Substitutions in an antibody Fv modelled against an archaeal ArnR1-like winged helix-turn-helix domain

The starting design was an antibody Fv that sat across two helices and an acidic loop of its target, an archaeal ArnR1-like winged helix-turn-helix domain-containing protein. All structures and effects described here were computed, and none was measured.

Starting design: VH: EVQLVESGGGLVQPGGSLRLSCAASGFTISSYPMNWVRQAPGKGLEWVSYIFSRDGSTYYADSVKGRFTISRDNAKNSLYLQMNSLRAEDTAVYYCARYYFNTSTGKLYAHWGQGTLVTVSS VL: DIQLTQSPSSLSASVGDRVTITCQASQDIDYYVNWYQQKPGKAPKLLIYDHKNLTTGVPSRFSGSGSGTDFTFTISSLQPEDIATYYCQQNNSPPQRTFGGGTKVEIK

Target: MTNFAEKYLKDTLKAIYSFGSNLITVRRIRTYLRIKGSDRSKISLISRSLKLLERDGFLKRNGSRNPMSYKIVFLKEELTIPEIVFCIMKEKKISR

Backbone model:
């Protein structure tokens, strides 16, 4: 995971924690972070962050793919954002 | 109610060993990252060691690496610090501490024990 | 490894004075700085987490600000019960939980 990927993972988590609802989409995160819909590289980093959070059990898909949406699986350990990032970055399942 | 109680401190000679214990109540110790932090007399706080909740991996400050071992016993709900090859500069009050972020309140919580004194002297 | 440089190491002020303590990190730690109060013989008490958020029950005269590498802790009107040593601490980079060197606050 590059420094940009780690930054976007952290910022994605900050956005998720600011939401008052259990509906998490790339659009909602992008809007919170004030990223334009035309910025494909930043949007891709958000989408990848959501997939990593799902892979490690922090999010679950709602089953819809148009748009793709997620819900929080409230963390049993109640880790801090830096600790969630630490957990994801330790995983060896995804090559960059 | 969350409580952390350290024990096992005492006087030990340089080169000796000591095991500190931290009994936790009000939460399951294996569900949270746990820390040891020390404070030498008249000095500041120094992070010593960390055990990660999910996989039990352990981490140490350079000053203690290779000499100290953090561990936990889930059946006893307790955290330990095994201290070997003790030096005069290891003299300190040792605290165990838990930090967690409560997703419902949006707040960070820190719980510390009252500490146990380790004196390394001839 | 992240190092925190805290200034000043000690200060004396009168009751009612504004007190300001700074904490400078050796690298960018976002806003993940905590501030602790420690009185003699006691464990540290968390006052402020993630640069500006007060812990429950902490009086509003305590505040924090900053981001990146430069952080500030302020007591708007020093009270006699605020005599203590204050520490900054970073939580940006688990597993390390680096502390600043501390600032001893006294009443003159």
């Amino acid at each position: 995971m590059t420094n940009f990927a780690e930054k976007y993972l952290k910022d994605t988590l900050k956005a998720i924690y600011s939401f008052g609802s259990n509906l998490i989409t790339v659009r909602r995160i992008r809007t919170y972070l004030r990223i334009k819909g035309s910025d494909r590289s930043k949007i891709s980093l958000i989408s990848r962050s959501l997939k990593l959070l799902e892979r490690d059990g922090f999010l679950k898909r709602n089953g819809s793919r148009n748009p793709m949406s997620y819900k929080i699986v409230f963390l049993k350990e109640e880790l801090t954002i830096p600790e969630i990032v630490f957990c994801i970055m330790k995983e060896k399942k995804i090559s960059r | 109610e969350v409580q952390l109680v350290e024990s096992g401190g005492g006087l030990v000679q340089p080169g000796g060993s000591l095991r500190l214990s931290c009994a936790a109540s009000g939460f399951t110790i294996s569900s949270y990252p746990m820390n040891w932090v020390r404070q030498a007399p008249g000095k500041g706080l120094e992070w010593v060691s960390y055990i990660f909740s999910r996989d039990g991996s352990t981490y140490y400050a350079d000053s203690v690496k290779g000499r100290f071992t953090i561990s936990r016993d889930n059946a006893k709900n307790s955290l330990y610090l095994q201290m070997n090859s003790l030096r005069a500069e290891d003299t300190a009050v040792y605290y165990c501490a838990r930090y967690y972020f409560n997703t419902s309140t949006g707040k960070l919580y820190a719980h510390w024990g009252q500490g146990t004194l380790v004196t390394v002297s001839s | 490894d992240i190092q925190l440089t805290q200034s000043p190491s000690s200060l004396s002020a009168s009751v009612g004075d504004r007190v300001t303590i700074t904490c400078q990190a050796s690298q960018d730690i976002d806003y993940y700085v905590n501030w602790y109060q420690q009185k003699p013989g006691k464990a540290p008490k968390l006052l402020i987490y993630d640069h500006k958020n007060l812990t429950t029950g902490v009086p509003s005269r305590f505040s924090g600000s900053g981001s990146g590498t430069d952080f500030t802790f302020t007591i708007s009107s020093l009270q006699p019960e605020d005599i203590a040593t204050y520490y900054c601490q970073q939580n940006n980079s688990p597993p390390q939980r680096t502390f600043g060197g501390g600032t001893k606050v006294e009443i003159k």

Numbering is sequential along each chain. Binder residues are marked VH or VL, and unmarked residues belong to the target. CDR-H2 lay against the helix bearing E83, F86, C87 and K90, while CDR-H3 covered Y17 and the loop around E78. VL met K10, K14, P82, E83 and F86. Each step was made on, and compared with, the best design so far, called the working design.

Step 1. Changing G to K at VH position 106, in CDR-H3, improved predicted binding. The glycine had made no steady contact, whereas lysine hydrogen-bonded to the backbone of Y17. Its long side chain probably brought an amine within reach of a carbonyl near the helix end. The substitution entered the working design.

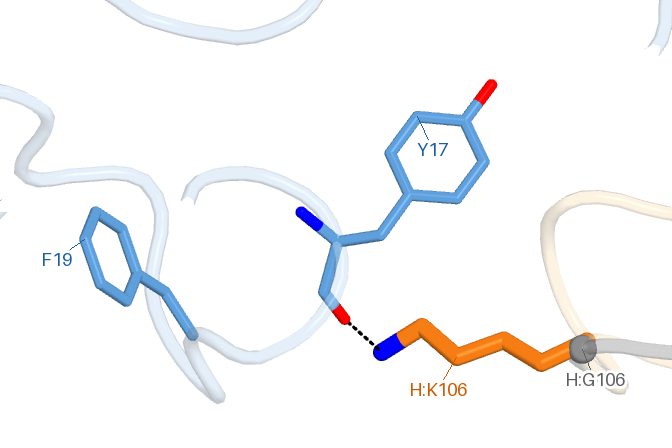
G to K at VH position 106 is shown beside target Y17 and F19, with the old side chain gray, the new one orange and target residues blue. Dashes in these pictures mark polar contacts in a single prediction; the discussion ignores those that don't recur across predictions.

Step 2. With Y to F at VL position 32, in CDR-L1, predicted binding was essentially unchanged. The ring still lay against K10, K14 and P82 and now also met I81, suggesting that the hydroxyl contributed little. The substitution was not adopted.

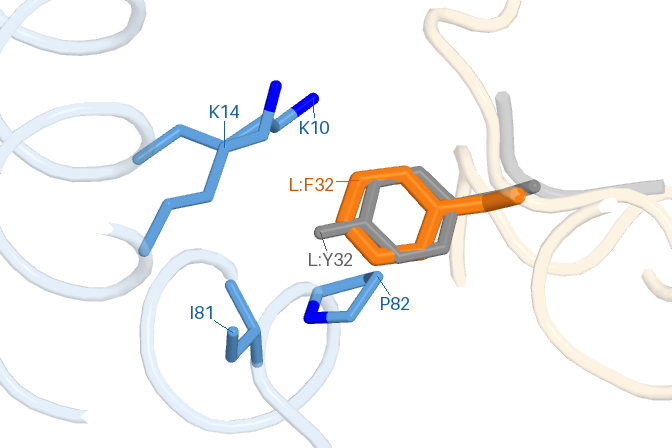
Y to F at VL position 32, with target K10, K14, I81 and P82.

Step 3. Four VH substitutions, S to L at position 31, F to L at 52, R to K at 54 and S to D at 57, greatly reduced predicted binding. VH L52 lost L79 and F86, and VH K54 lost D56, F58 and the E77 salt bridge. A new salt bridge from VH D57 to K90 apparently could not offset the weaker CDR-H2 packing. The set was discarded.

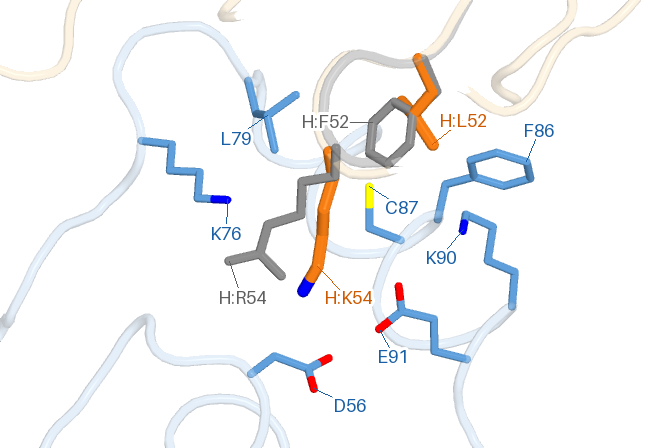
R to K at VH position 54 and F to L at 52, with target residues including D56, L79, F86 and C87.

Step 4. Y to R at VH position 50, with N to F at VL position 91, was predicted to impair binding severely. Arginine replaced a hydrogen bond to E83 with a salt bridge, and VL F91 contacted T80 and P82. However, VH P33, F52 and R54 each lost a contact, so the new side chains may have displaced their neighbours. Neither was kept.

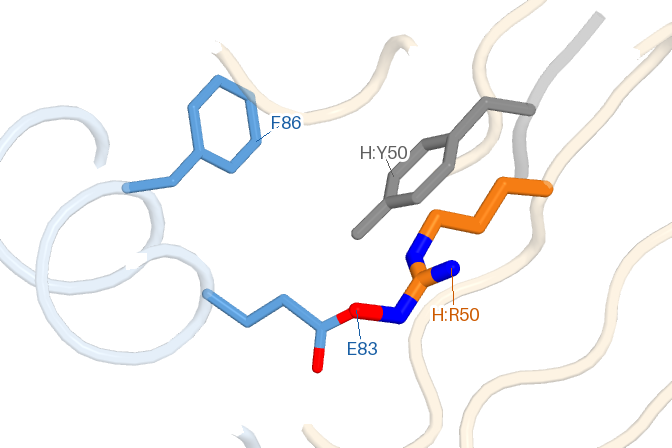
Y to R at VH position 50, with target E83 and F86.

Step 5. S to D at VH position 31, P to N at VH 33, N to D at VH 102 and N to H at VL 92 lowered predicted affinity sharply. The proline's packing against L79 and E83 largely disappeared, as did the hydrogen bond from VL N92 to K10. VH D102 lost its slight contact with E78, possibly through charge repulsion. All four were dropped.

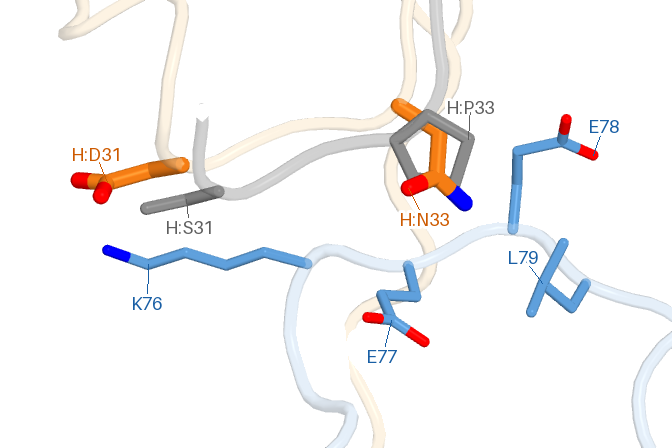
P to N at VH position 33 and S to D at 31, with target K76 to L79 and the old binder laid onto the new pose.

Step 6. F to W at VH position 101 and Y to Q at VL position 31 left predicted affinity about the same. Tryptophan rested on Y17 and T80 as phenylalanine had, while glutamine only grazed K14, where tyrosine had packed. Both sites appeared tolerant, unless opposing effects cancelled. The working design stayed as it was.

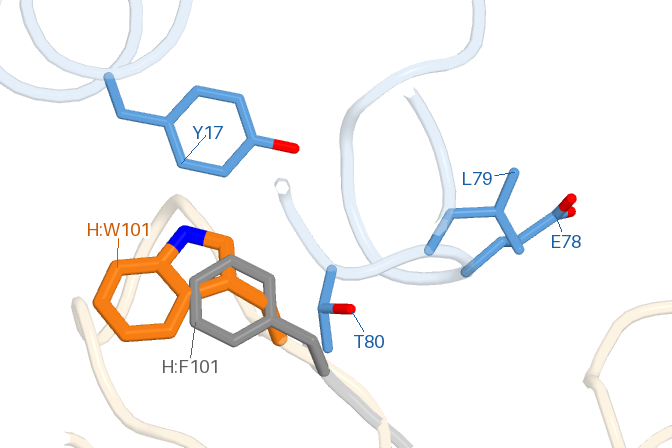
F to W at VH position 101, with target Y17, E78, L79 and T80.

Step 7. Y to R at VH position 50, Y to A at 100, F to L at 101 and L to T at 108 produced a large fall in predicted affinity. VH L101 still covered Y17 and T80, but VH A100 scarcely reached E78. As in step 4, arginine paired with E83 while VH P33 and F52 lost contacts, which cast suspicion on it without isolating it. The set was rejected.

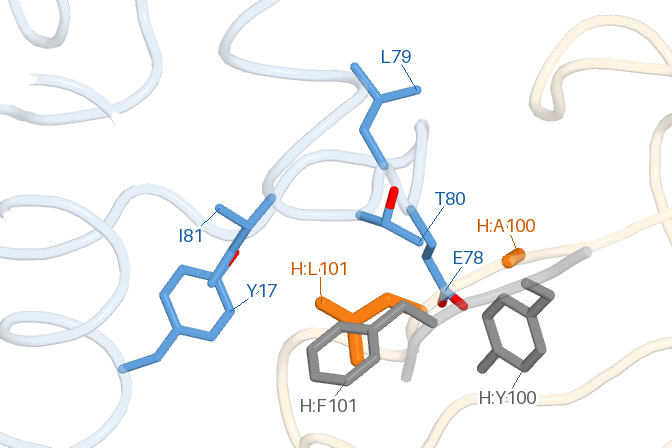
F to L at VH position 101 and Y to A at 100, with target Y17 and E78 to I81.

Step 8. After S to Y at VH position 31 and S to K at 53, predicted binding was reduced. Lysine formed a salt bridge with E77, but tyrosine found no steady partner and VH P33 lost E83. The larger side chains may have fitted poorly beside the target loop, and neither was retained.

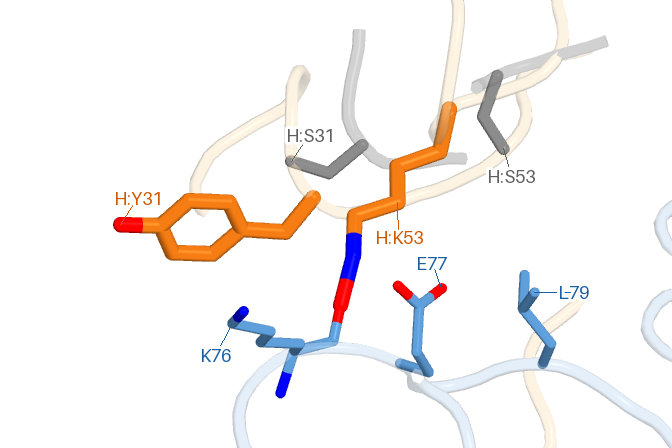
S to K at VH position 53 and S to Y at 31, with target K76, E77 and L79.

Step 9. T to S at VH position 58 made no appreciable difference to predicted binding. Neither side chain touched the target steadily, although the adjacent VH Y59 lost its hydrogen bond to K90. Threonine was kept.

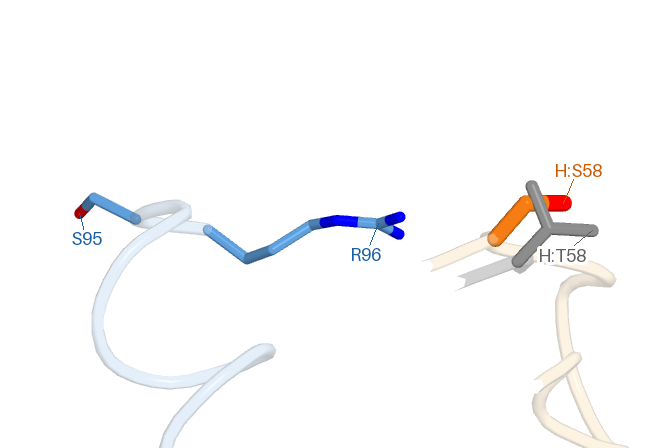
T to S at VH position 58, with target S95 and R96.

Step 10. S to N at VH position 31, Y to F at VH 59, F to M at VH 101 and Y to A at VL 32 were together predicted to impair binding. VH N31 gained K76 and VH M101 preserved its packing, but VH F59 could not hydrogen-bond to K90. VL A32 lost K10, K14 and P82, the likelier cost, since the K90 bond had seemed dispensable in step 9. None was carried forward.

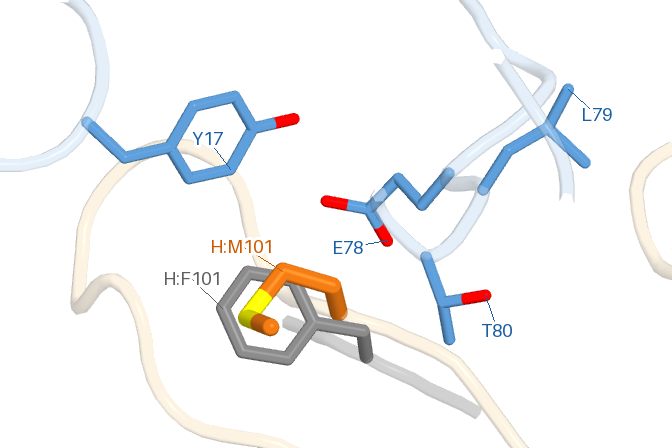
F to M at VH position 101, with target Y17, E78, L79 and T80.

Step 11. With S to E at VH position 31 and R to N at 54, predicted affinity decreased. Glutamate only brushed E77. Asparagine kept C87 but lost D56, F58 and E77, much as lysine had in step 3, suggesting that this site needed arginine's length and guanidinium group. The pair was discarded.

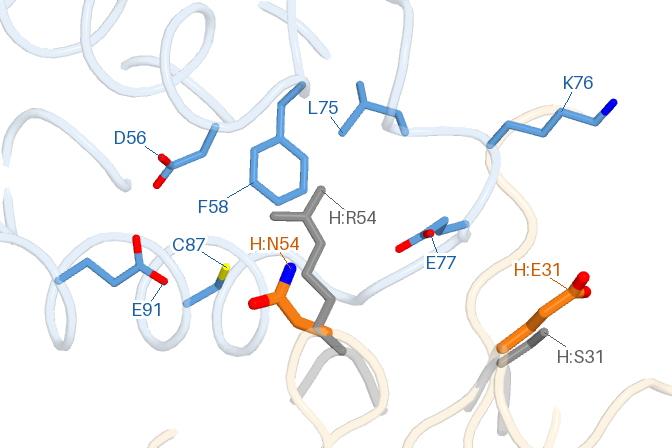
R to N at VH position 54 and S to E at 31, with target residues including D56, F58, E77 and C87.

Step 12. D to L at VH position 55 reduced predicted binding. Leucine lay against E91 instead of forming a salt bridge with K90, and VH Y50, F52 and R54 each lost a contact. The charge pair probably helped to seat all of CDR-H2, and aspartate was retained.

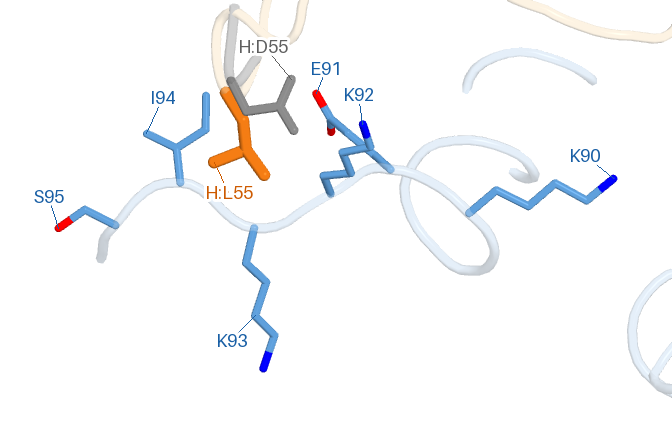
D to L at VH position 55, with target K90 to S95.

Step 13. S to D at VH position 31, Y to H at 32, Y to N at 100 and T to I at 103 increased predicted affinity. VH D31 now rested on K76, VH H32 hydrogen-bonded to the E77 backbone, and VH I103 added L75 to its contact with Y17. VH N100 and N102 both hydrogen-bonded to E78, which also paired with VH R98. Compact polar groups seemed to suit this charged loop, though no substitution could be credited alone. All four joined the working design.

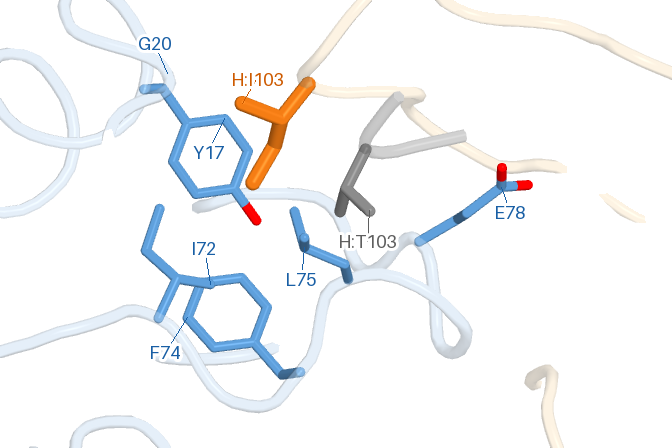
T to I at VH position 103, with target residues including Y17, I72, F74 and L75.

Step 14. Predicted binding was largely unaffected when R was changed to H at VL position 97, in CDR-L3. The salt bridge to E83 vanished, so it apparently added little, perhaps because VH Y50 also engaged that carboxylate. Arginine remained.

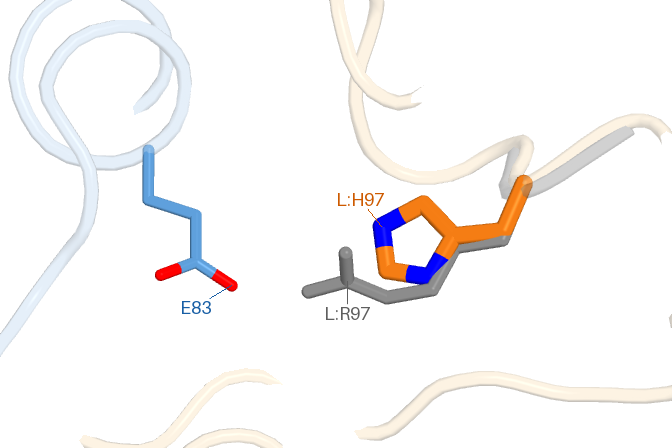
R to H at VL position 97, with target E83.

Step 15. Y to F at VL position 32, combined with N to L at VL 91, was predicted to improve binding. Phenylalanine again added I81, while leucine, like asparagine, only skimmed P82. Some VH contacts were gained, and two salt bridges elsewhere were lost. The neutral step 2 pointed to leucine or the combination, although VH had since changed and the contacts gave no clear explanation. Both were adopted.

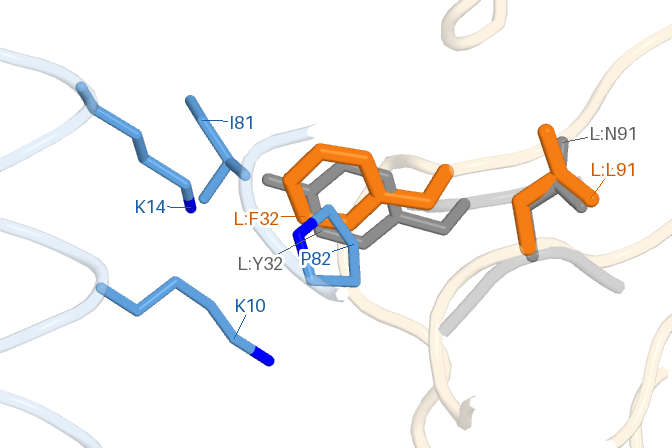
Y to F at VL position 32 and N to L at 91, with target K10, K14, I81 and P82.

Step 16. F to V at VH position 52, Y to L at 59, N to K at 100 and N to H at 102 strongly reduced predicted binding. Valine kept only F86 of its partners, and leucine lost the K90 hydrogen bond. VH K100 formed a salt bridge with E78, but both asparagine hydrogen bonds disappeared, along with those from VH H32 to the loop backbone. One charge pair apparently could not make up for these losses. The set was rejected.

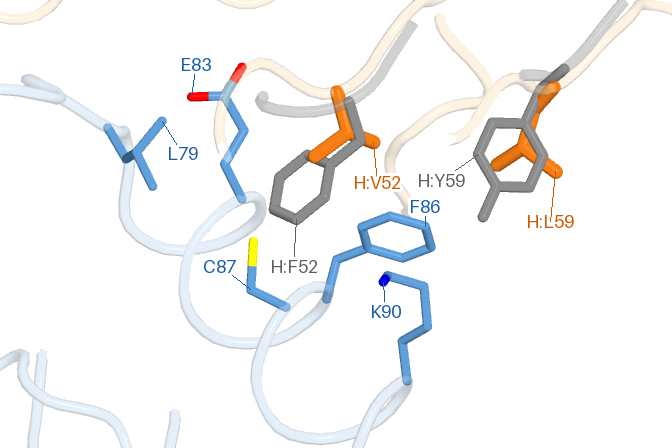
F to V at VH position 52 and Y to L at 59, with target L79, E83, F86, C87 and K90.

Step 17. P to Y at VL position 94 lowered predicted affinity. Tyrosine kept E83 and F86 but lost P82, and VH F52, S53 and R54 each lost a contact despite gains around E78. The compact proline probably fitted the start of this helix better, and it was kept.

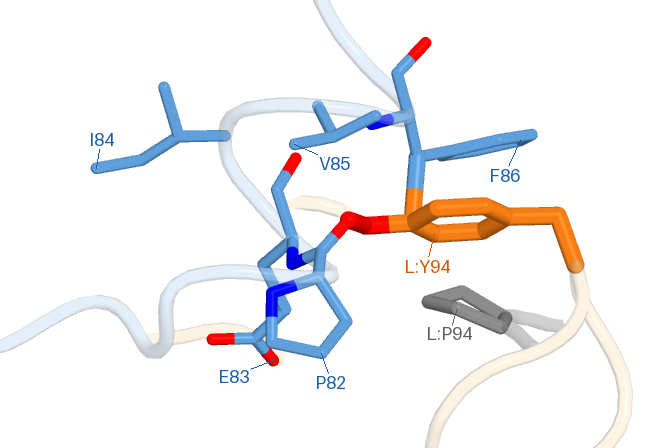
P to Y at VL position 94, with target P82 to F86.

The best design overall was that of step 15, carrying VH D31, H32, N100, I103 and K106 with VL F32 and L91. Its predicted binding was greatly improved over the start, and its interface was modelled with confidence.

Final design: VH: EVQLVESGGGLVQPGGSLRLSCAASGFTISDHPMNWVRQAPGKGLEWVSYIFSRDGSTYYADSVKGRFTISRDNAKNSLYLQMNSLRAEDTAVYYCARYNFNISTKKLYAHWGQGTLVTVSS VL: DIQLTQSPSSLSASVGDRVTITCQASQDIDYFVNWYQQKPGKAPKLLIYDHKNLTTGVPSRFSGSGSGTDFTFTISSLQPEDIATYYCQQLNSPPQRTFGGGTKVEIK

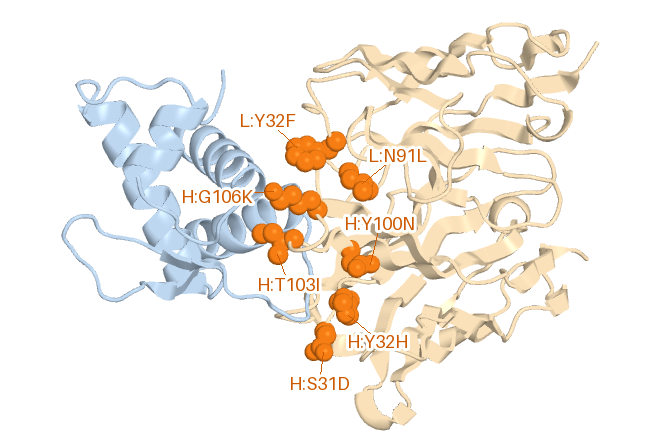
The whole final complex, with the target pale blue, the binder pale orange and side chains differing from the start as orange spheres.

Against this target, the predictions favored a CDR-H2 with an aromatic ring at VH 52 over L79, F86 and C87, arginine at VH 54 spanning D56, F58 and E77, and aspartate at VH 55 facing K90. Tyrosine at VH 50 and prolines at VH 33 and VL 94 suited the surface around E83. The K76 to E78 loop was best matched by compact polar residues at VH 31, 32, 100 and 102. Around Y17, the favored arrangement was hydrophobic side chains at VH 101 and 103, with lysine at VH 106 reaching the backbone. A ring at VL 32, with leucine at VL 91, suited the patch between K10, K14 and P82. The predictions disfavored shrinking the rings at VH 52 and VL 32, replacing those prolines, and gaining a salt bridge at the expense of existing packing or hydrogen bonds.